Reshaping a nanobody against a putative pterin-4-alpha-carbinolamine dehydratase

The starting design is a 125-residue nanobody that lays its CDR3 loop across strands and an adjoining loop of its target, a putative pterin-4-alpha-carbinolamine dehydratase from Candidatus Peregrinibacteria. Every structure here is computed, and every outcome comes from comparing predicted interfaces rather than from measurement.

Target: MDDLSKKKCKPCEGGVAAMTPEAVEAMLREVKDWKTDIAATTIAKTFQFGDFQDAIVFTNKVARIAEEENHHPDIFIHKYRNVTISLNTHAIGGLSENDFIMAAKIDGLVERPEIMMV

Starting nanobody: QVQLVESGGGSVQAGGSLRLSCAASGSTFSIYMTGWFRQAPGKEREGVAALNWKDGTTYYANSVKGRFTVSLDNAKNTVYLQMNSLKPEDTALYYCAATEYDSDIPGYEDLFQYWGQGTQVTVSA

Numbering runs sequentially along each chain, not by an antibody scheme. In CDR3, Y108 rests against target K35, A44, K45 and T84, while Y101 and L111 cover target F76 and H78. Target I38 meets Y59 of CDR2 and shares a backbone hydrogen bond with binder P106. All swaps are in the nanobody, and this design is the first running best.

1. Is the Y59W, D104T, G107W mutant predicted to bind more strongly, more weakly or the same? Far more weakly. In CDR3, G107 only grazes the target, whereas tryptophan presses on target K35, T36, D37 and T42. W59 loses target I38, and T104 removes a negative charge near target D74 but makes no lasting contact. The nanobody shifts: its framework E44 pairs with target K35, while I105 loses its packing and P106 its backbone bond. The added bulk may displace the loop.

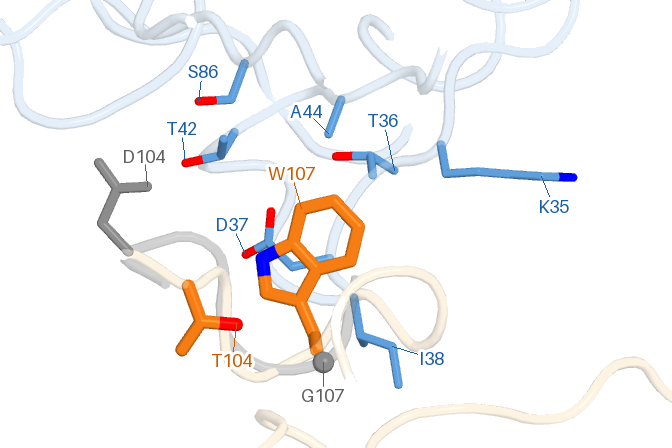
G107W and D104T near target K35, T36, D37 and T42, with old side chains gray, new ones orange and target residues blue. Each close-up shows one of several predicted models, with close polar atoms joined by dashes; the text follows the consensus of the predictions, so the two can differ.

2. If the D104M, Y108F mutant were built, would it outbind the running best? Probably not; they are predicted to be about even. F108 keeps the ring's packing but loses the hydrogen bonds to target K45 and T46. M104 lies against target D74 without repelling it, and binder D110 gains a hydrogen bond to target T46. Either the tyrosine hydroxyl matters little or these gains offset its loss.

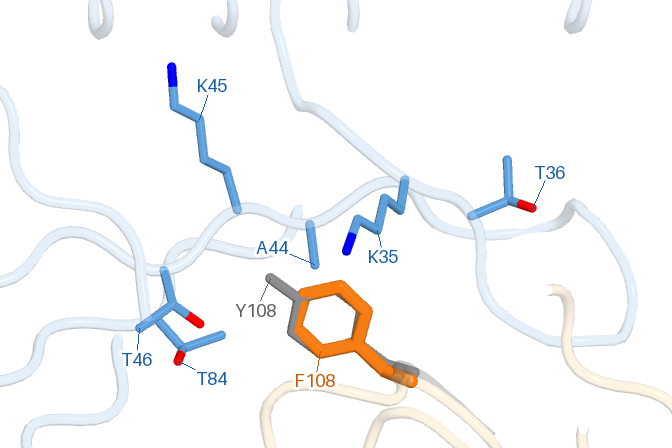
Y108F among target K35, A44, K45, T46 and T84.

3. Does the Y108V, D110S mutant retain less predicted affinity than the running best? Yes, far less. Valine lacks tyrosine's broad ring and hydroxyl, and serine cannot keep D110's salt bridge to target K35. No reliable binding arrangement emerges, so the new contacts are unknown.

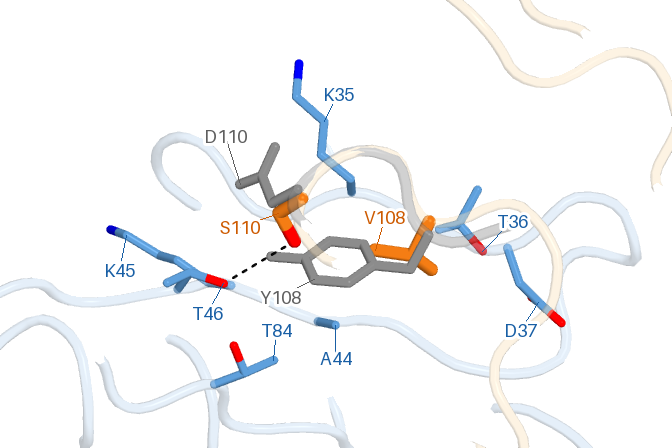
Y108V and D110S beside target K35, K45 and T46.

4. Sort I105T with Y108L by predicted binding: stronger, weaker or unchanged? Much weaker. Threonine puts a smaller, polar group where I105 touches target T42 and S86, and leucine removes the ring at 108. The nanobody cannot be placed with confidence, which may mean that 108 needs a flat shape as well as hydrophobicity.

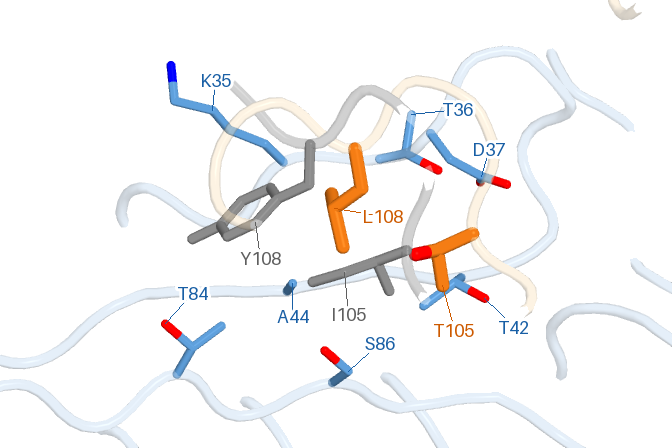
Y108L and I105T with target K35, T42, A44 and S86.

5. Would a nanobody carrying I105H, Y108L and L111R beat the running best? Probably not; it is predicted to fall far short. Its position on the target is uncertain. Besides losing the ring at 108, it puts polar histidine at 105 and a charge where L111 covers target F76 and H78. Any of these could be responsible.

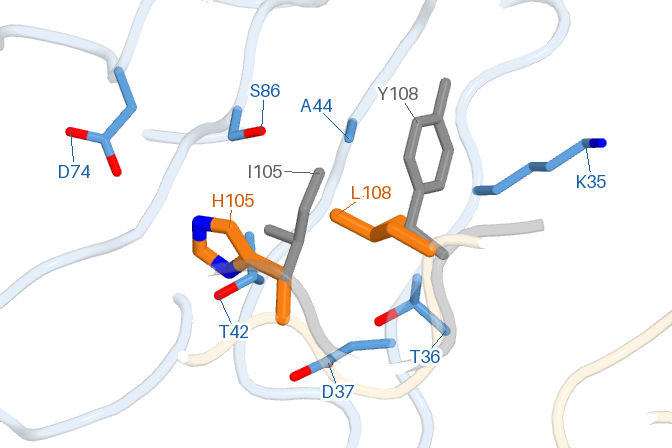
Y108L and I105H near target K35, D37, T42 and S86.

6. Does the A50V, Y59T, Y101I mutant have less modelled affinity than the running best? Yes, much less. In CDR2, A50 grows beside target I38 while Y59 loses the ring that lies against it. Y101I removes the ring facing target F76 and H78. Lost aromatic packing is a plausible cause, though there is no dependable complex to inspect.

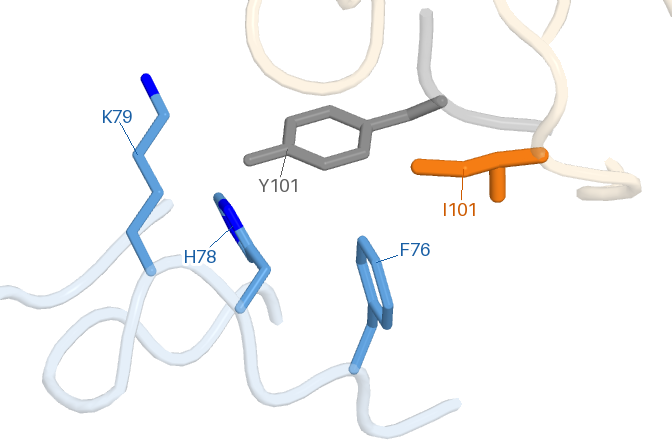
Y101I facing target F76, H78 and K79.

7. Where does the S103R, D104N, Q113E mutant belong: stronger binder, weaker binder or no change? Stronger binder, by prediction. S103 has no lasting contact, but arginine reaches target F76. N104 removes the like charge beside target D74, and E113 just brushes target K79. Binder I105 moves from target T42 and S86 to D37, and binder D110 loses its salt bridge. New packing and reduced repulsion may outweigh those losses. All three swaps carry forward as the running best.

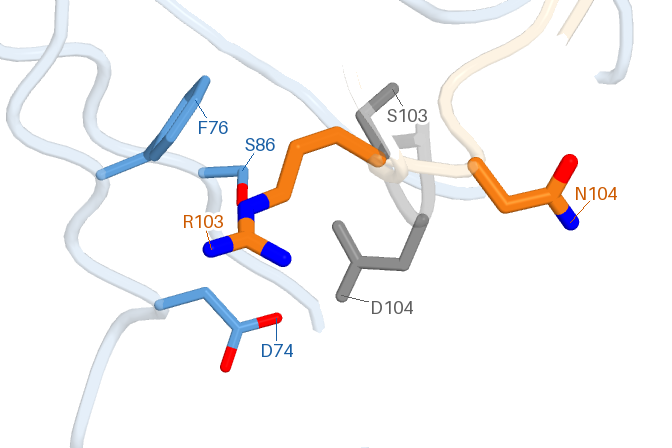
D104N and S103R beside target D74, F76 and S86.

8. Assuming the R103V, G107S, Y108D mutant were made, would it bind better than the running best? Probably not; its computed binding is far weaker. Valine lacks arginine's reach toward target F76, serine restricts a flexible glycine position, and aspartate replaces the well-packed ring at 108 with a small charged group. No convincing fit is found.

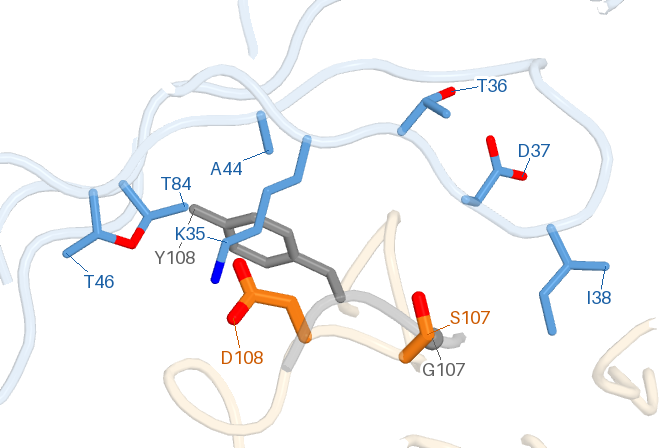
Y108D and G107S near target K35, I38, A44 and T46.

9. Does F29S with I105V leave less predicted affinity than the running best has? Yes, it leaves less. Position 29, in CDR1, has no stable target contact either way. V105 keeps target D37 and adds T42, while binder L111 slips off target T84. These small changes do not clearly explain the drop.

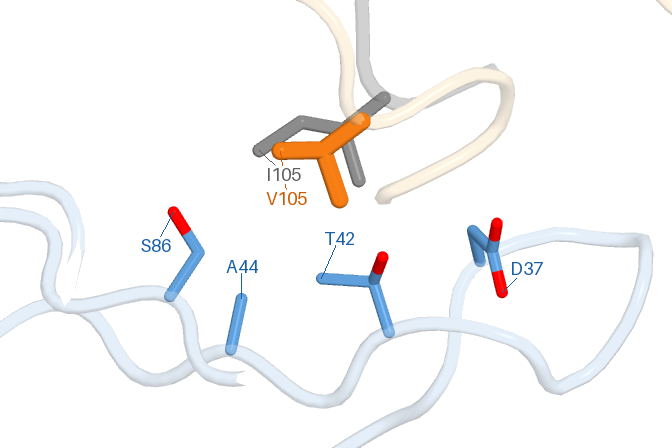
I105V with target D37, T42, A44 and S86.

10. Is the expected binding of the A50V, P106S mutant stronger, weaker or unchanged? Far weaker. V50 settles against target I38, which alanine only skims. S106 hydrogen-bonds to target D37, but the backbone bond to I38 is gone. Binder I105 also loses target D37, and binder L111 loses target H78. Proline's rigidity may help hold CDR3 in register.

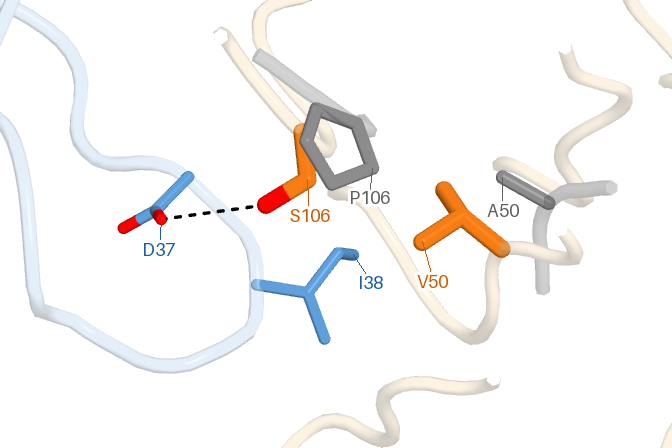
P106S and A50V beside target D37 and I38.

11. Would the R103K, E109Q, D110S mutant outdo the running best? Probably not; it is predicted to fall short. K103 still meets target F76, and position 109 remains without a steady partner. D110 now rests on target T46, which serine scarcely reaches. Binder I105 loses target D37, and a new salt bridge from binder E44 to target K35 apparently fails to compensate for the thinner packing.

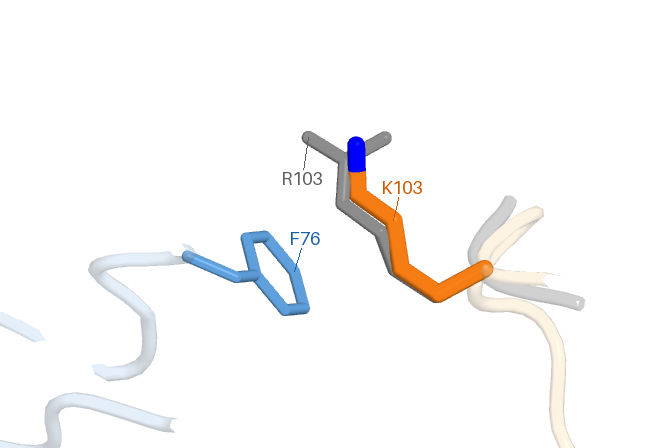
R103K against target F76.

12. Does the Y101R, I105L mutant hold less computed affinity than the running best? Yes, far less. Arginine puts a flexible, charged chain where tyrosine meets target F76 and H78, and leucine changes the branching beside target D37. Either could spoil the fit, and the binding geometry is unresolved.

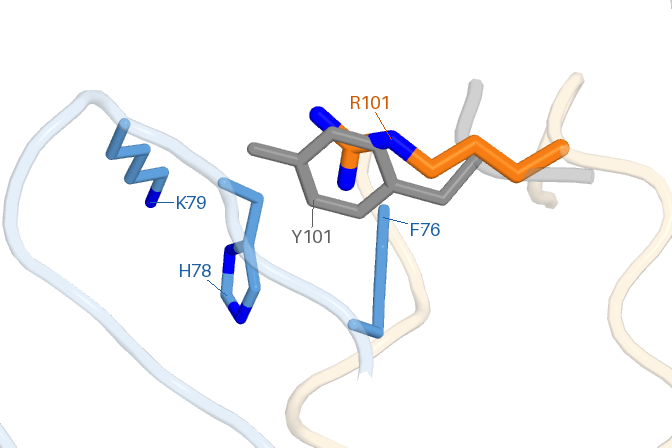
Y101R near target F76, H78 and K79.

13. Which bin suits Y101W with I105N: stronger, weaker or no change? Much weaker, in the prediction. Tryptophan may be too large for tyrosine's place on target F76 and H78, while asparagine gives up the hydrophobic side chain lying on target D37. Without a trustworthy placement, neither idea can be checked.

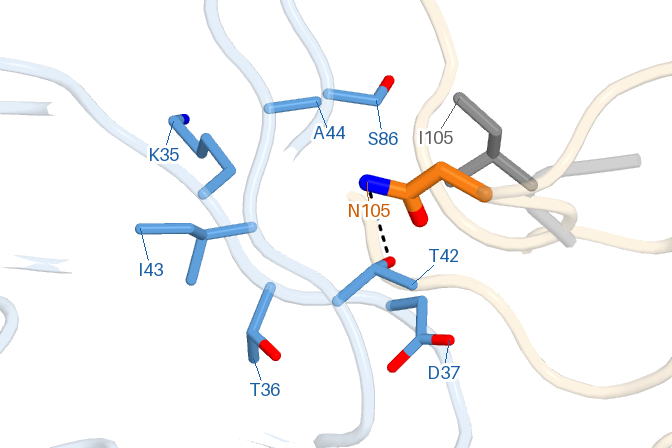
I105N among target D37, T42, A44 and S86.

14. If built, would the Y101W, L111S mutant beat the running best? Probably not; its modelled binding falls far behind. Both original residues cover target F76 and H78, and L111 also reaches target T84. Enlarging one while making the other small and polar probably disrupts this shared patch, and no clear binding mode appears.

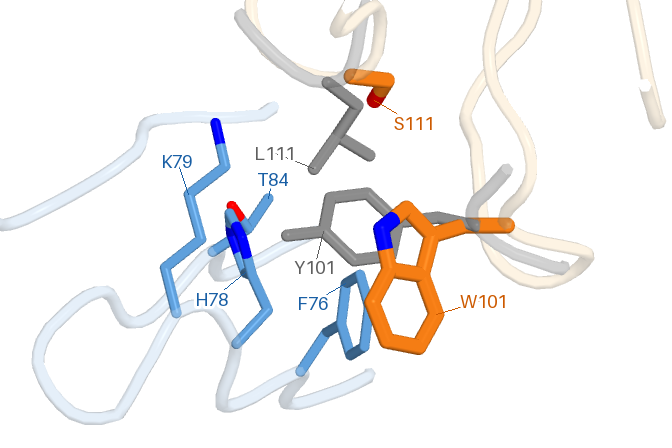
Y101W and L111S with target F76, H78 and T84.

15. Does the R103Y, E109A mutant retain less predicted affinity than the running best? No, it holds more. Y103 keeps arginine's contact with target F76, adds packing on D74 and hydrogen-bonds to target D74 and S86. Position 109 makes no lasting contact before or after, so tyrosine is the likelier cause, although it is not tested alone. Both swaps join the running best.

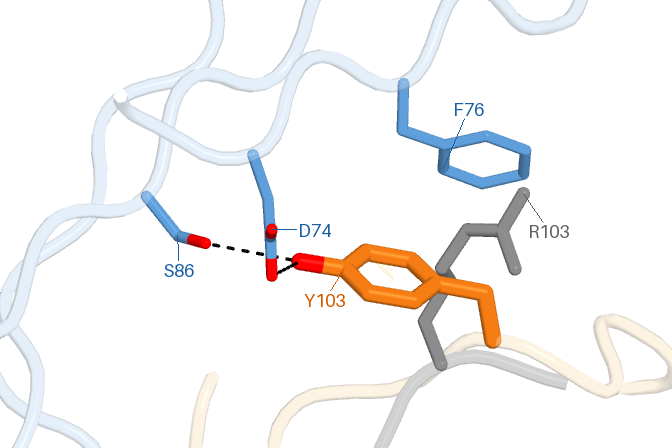
R103Y beside target D74, F76 and S86.

16. Sort the A50M, Y103N, P106F mutant: is predicted binding stronger, weaker or the same? Far weaker. Asparagine is probably too short to span target D74, F76 and S86 as tyrosine does. The other swaps add bulk near target I38 and remove the proline bonded to its backbone. The resulting complex is too uncertain to read.

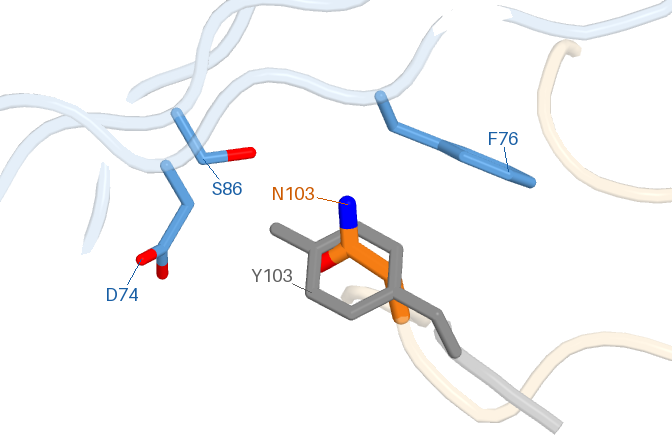
Y103N with target D74, F76 and S86.

17. Would the Y101F, Y108W, E113L mutant outbind the running best? Probably not; it is expected to fall far short. Y101 now hydrogen-bonds to target H78, and phenylalanine lacks its hydroxyl. Tryptophan may crowd the site where Y108 bonds to target T46, and leucine removes a negative charge near target K79. The nanobody finds no well-defined seat.

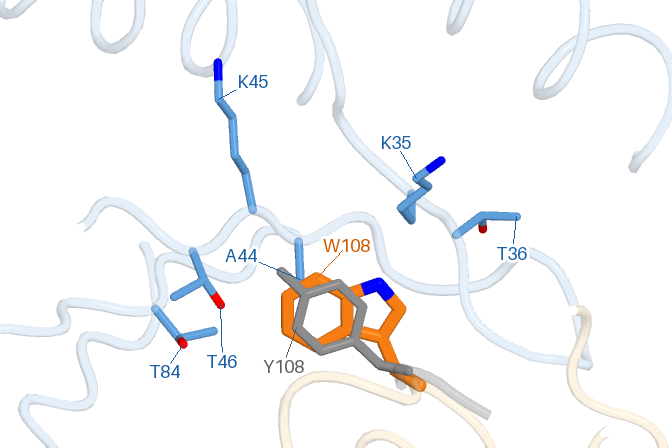
Y108W among target K35, A44, K45, T46 and T84.

The overall best is mutant 15, which carries S103Y, D104N, E109A and Q113E relative to the start. It has a confidently modelled interface and is predicted to bind far better than the starting design.

Final nanobody: QVQLVESGGGSVQAGGSLRLSCAASGSTFSIYMTGWFRQAPGKEREGVAALNWKDGTTYYANSVKGRFTVSLDNAKNTVYLQMNSLKPEDTALYYCAATEYDYNIPGYADLFEYWGQGTQVTVSA

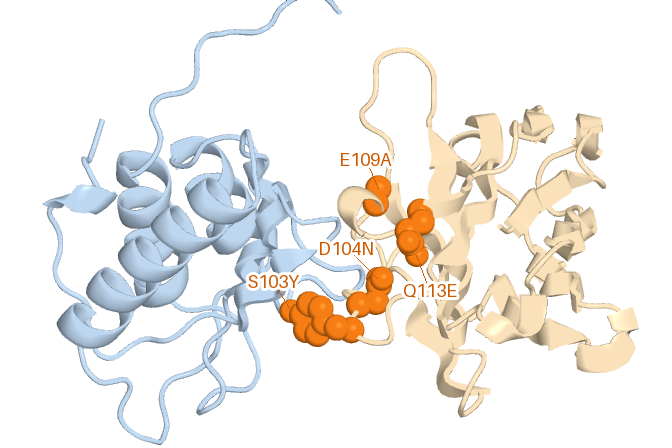
The whole final complex, with the target pale blue, the nanobody pale orange and side chains that differ from the start as orange spheres.

Because every mutant combines swaps, the lessons for single positions are inferences. The predictions favor a CDR3 with three tyrosines, each offering a ring and hydrogen bonding: Y101 on target F76 and H78, Y103 on target D74, F76 and S86, and Y108 among target K35, A44, K45, T46 and T84. Around them, they favor hydrophobic I105 and L111, a neutral residue at 104, and Y59, P106 and a small G107 beside target I38.

Phenylalanine at 108 is tolerated alongside D104M, but aliphatic, acidic or larger replacements there appear only in mutants predicted to be far weaker. The predictions also argue against replacing Y101 or P106, putting polar side chains at 105 or 111, and adding bulk against the target loop from K35 to I38.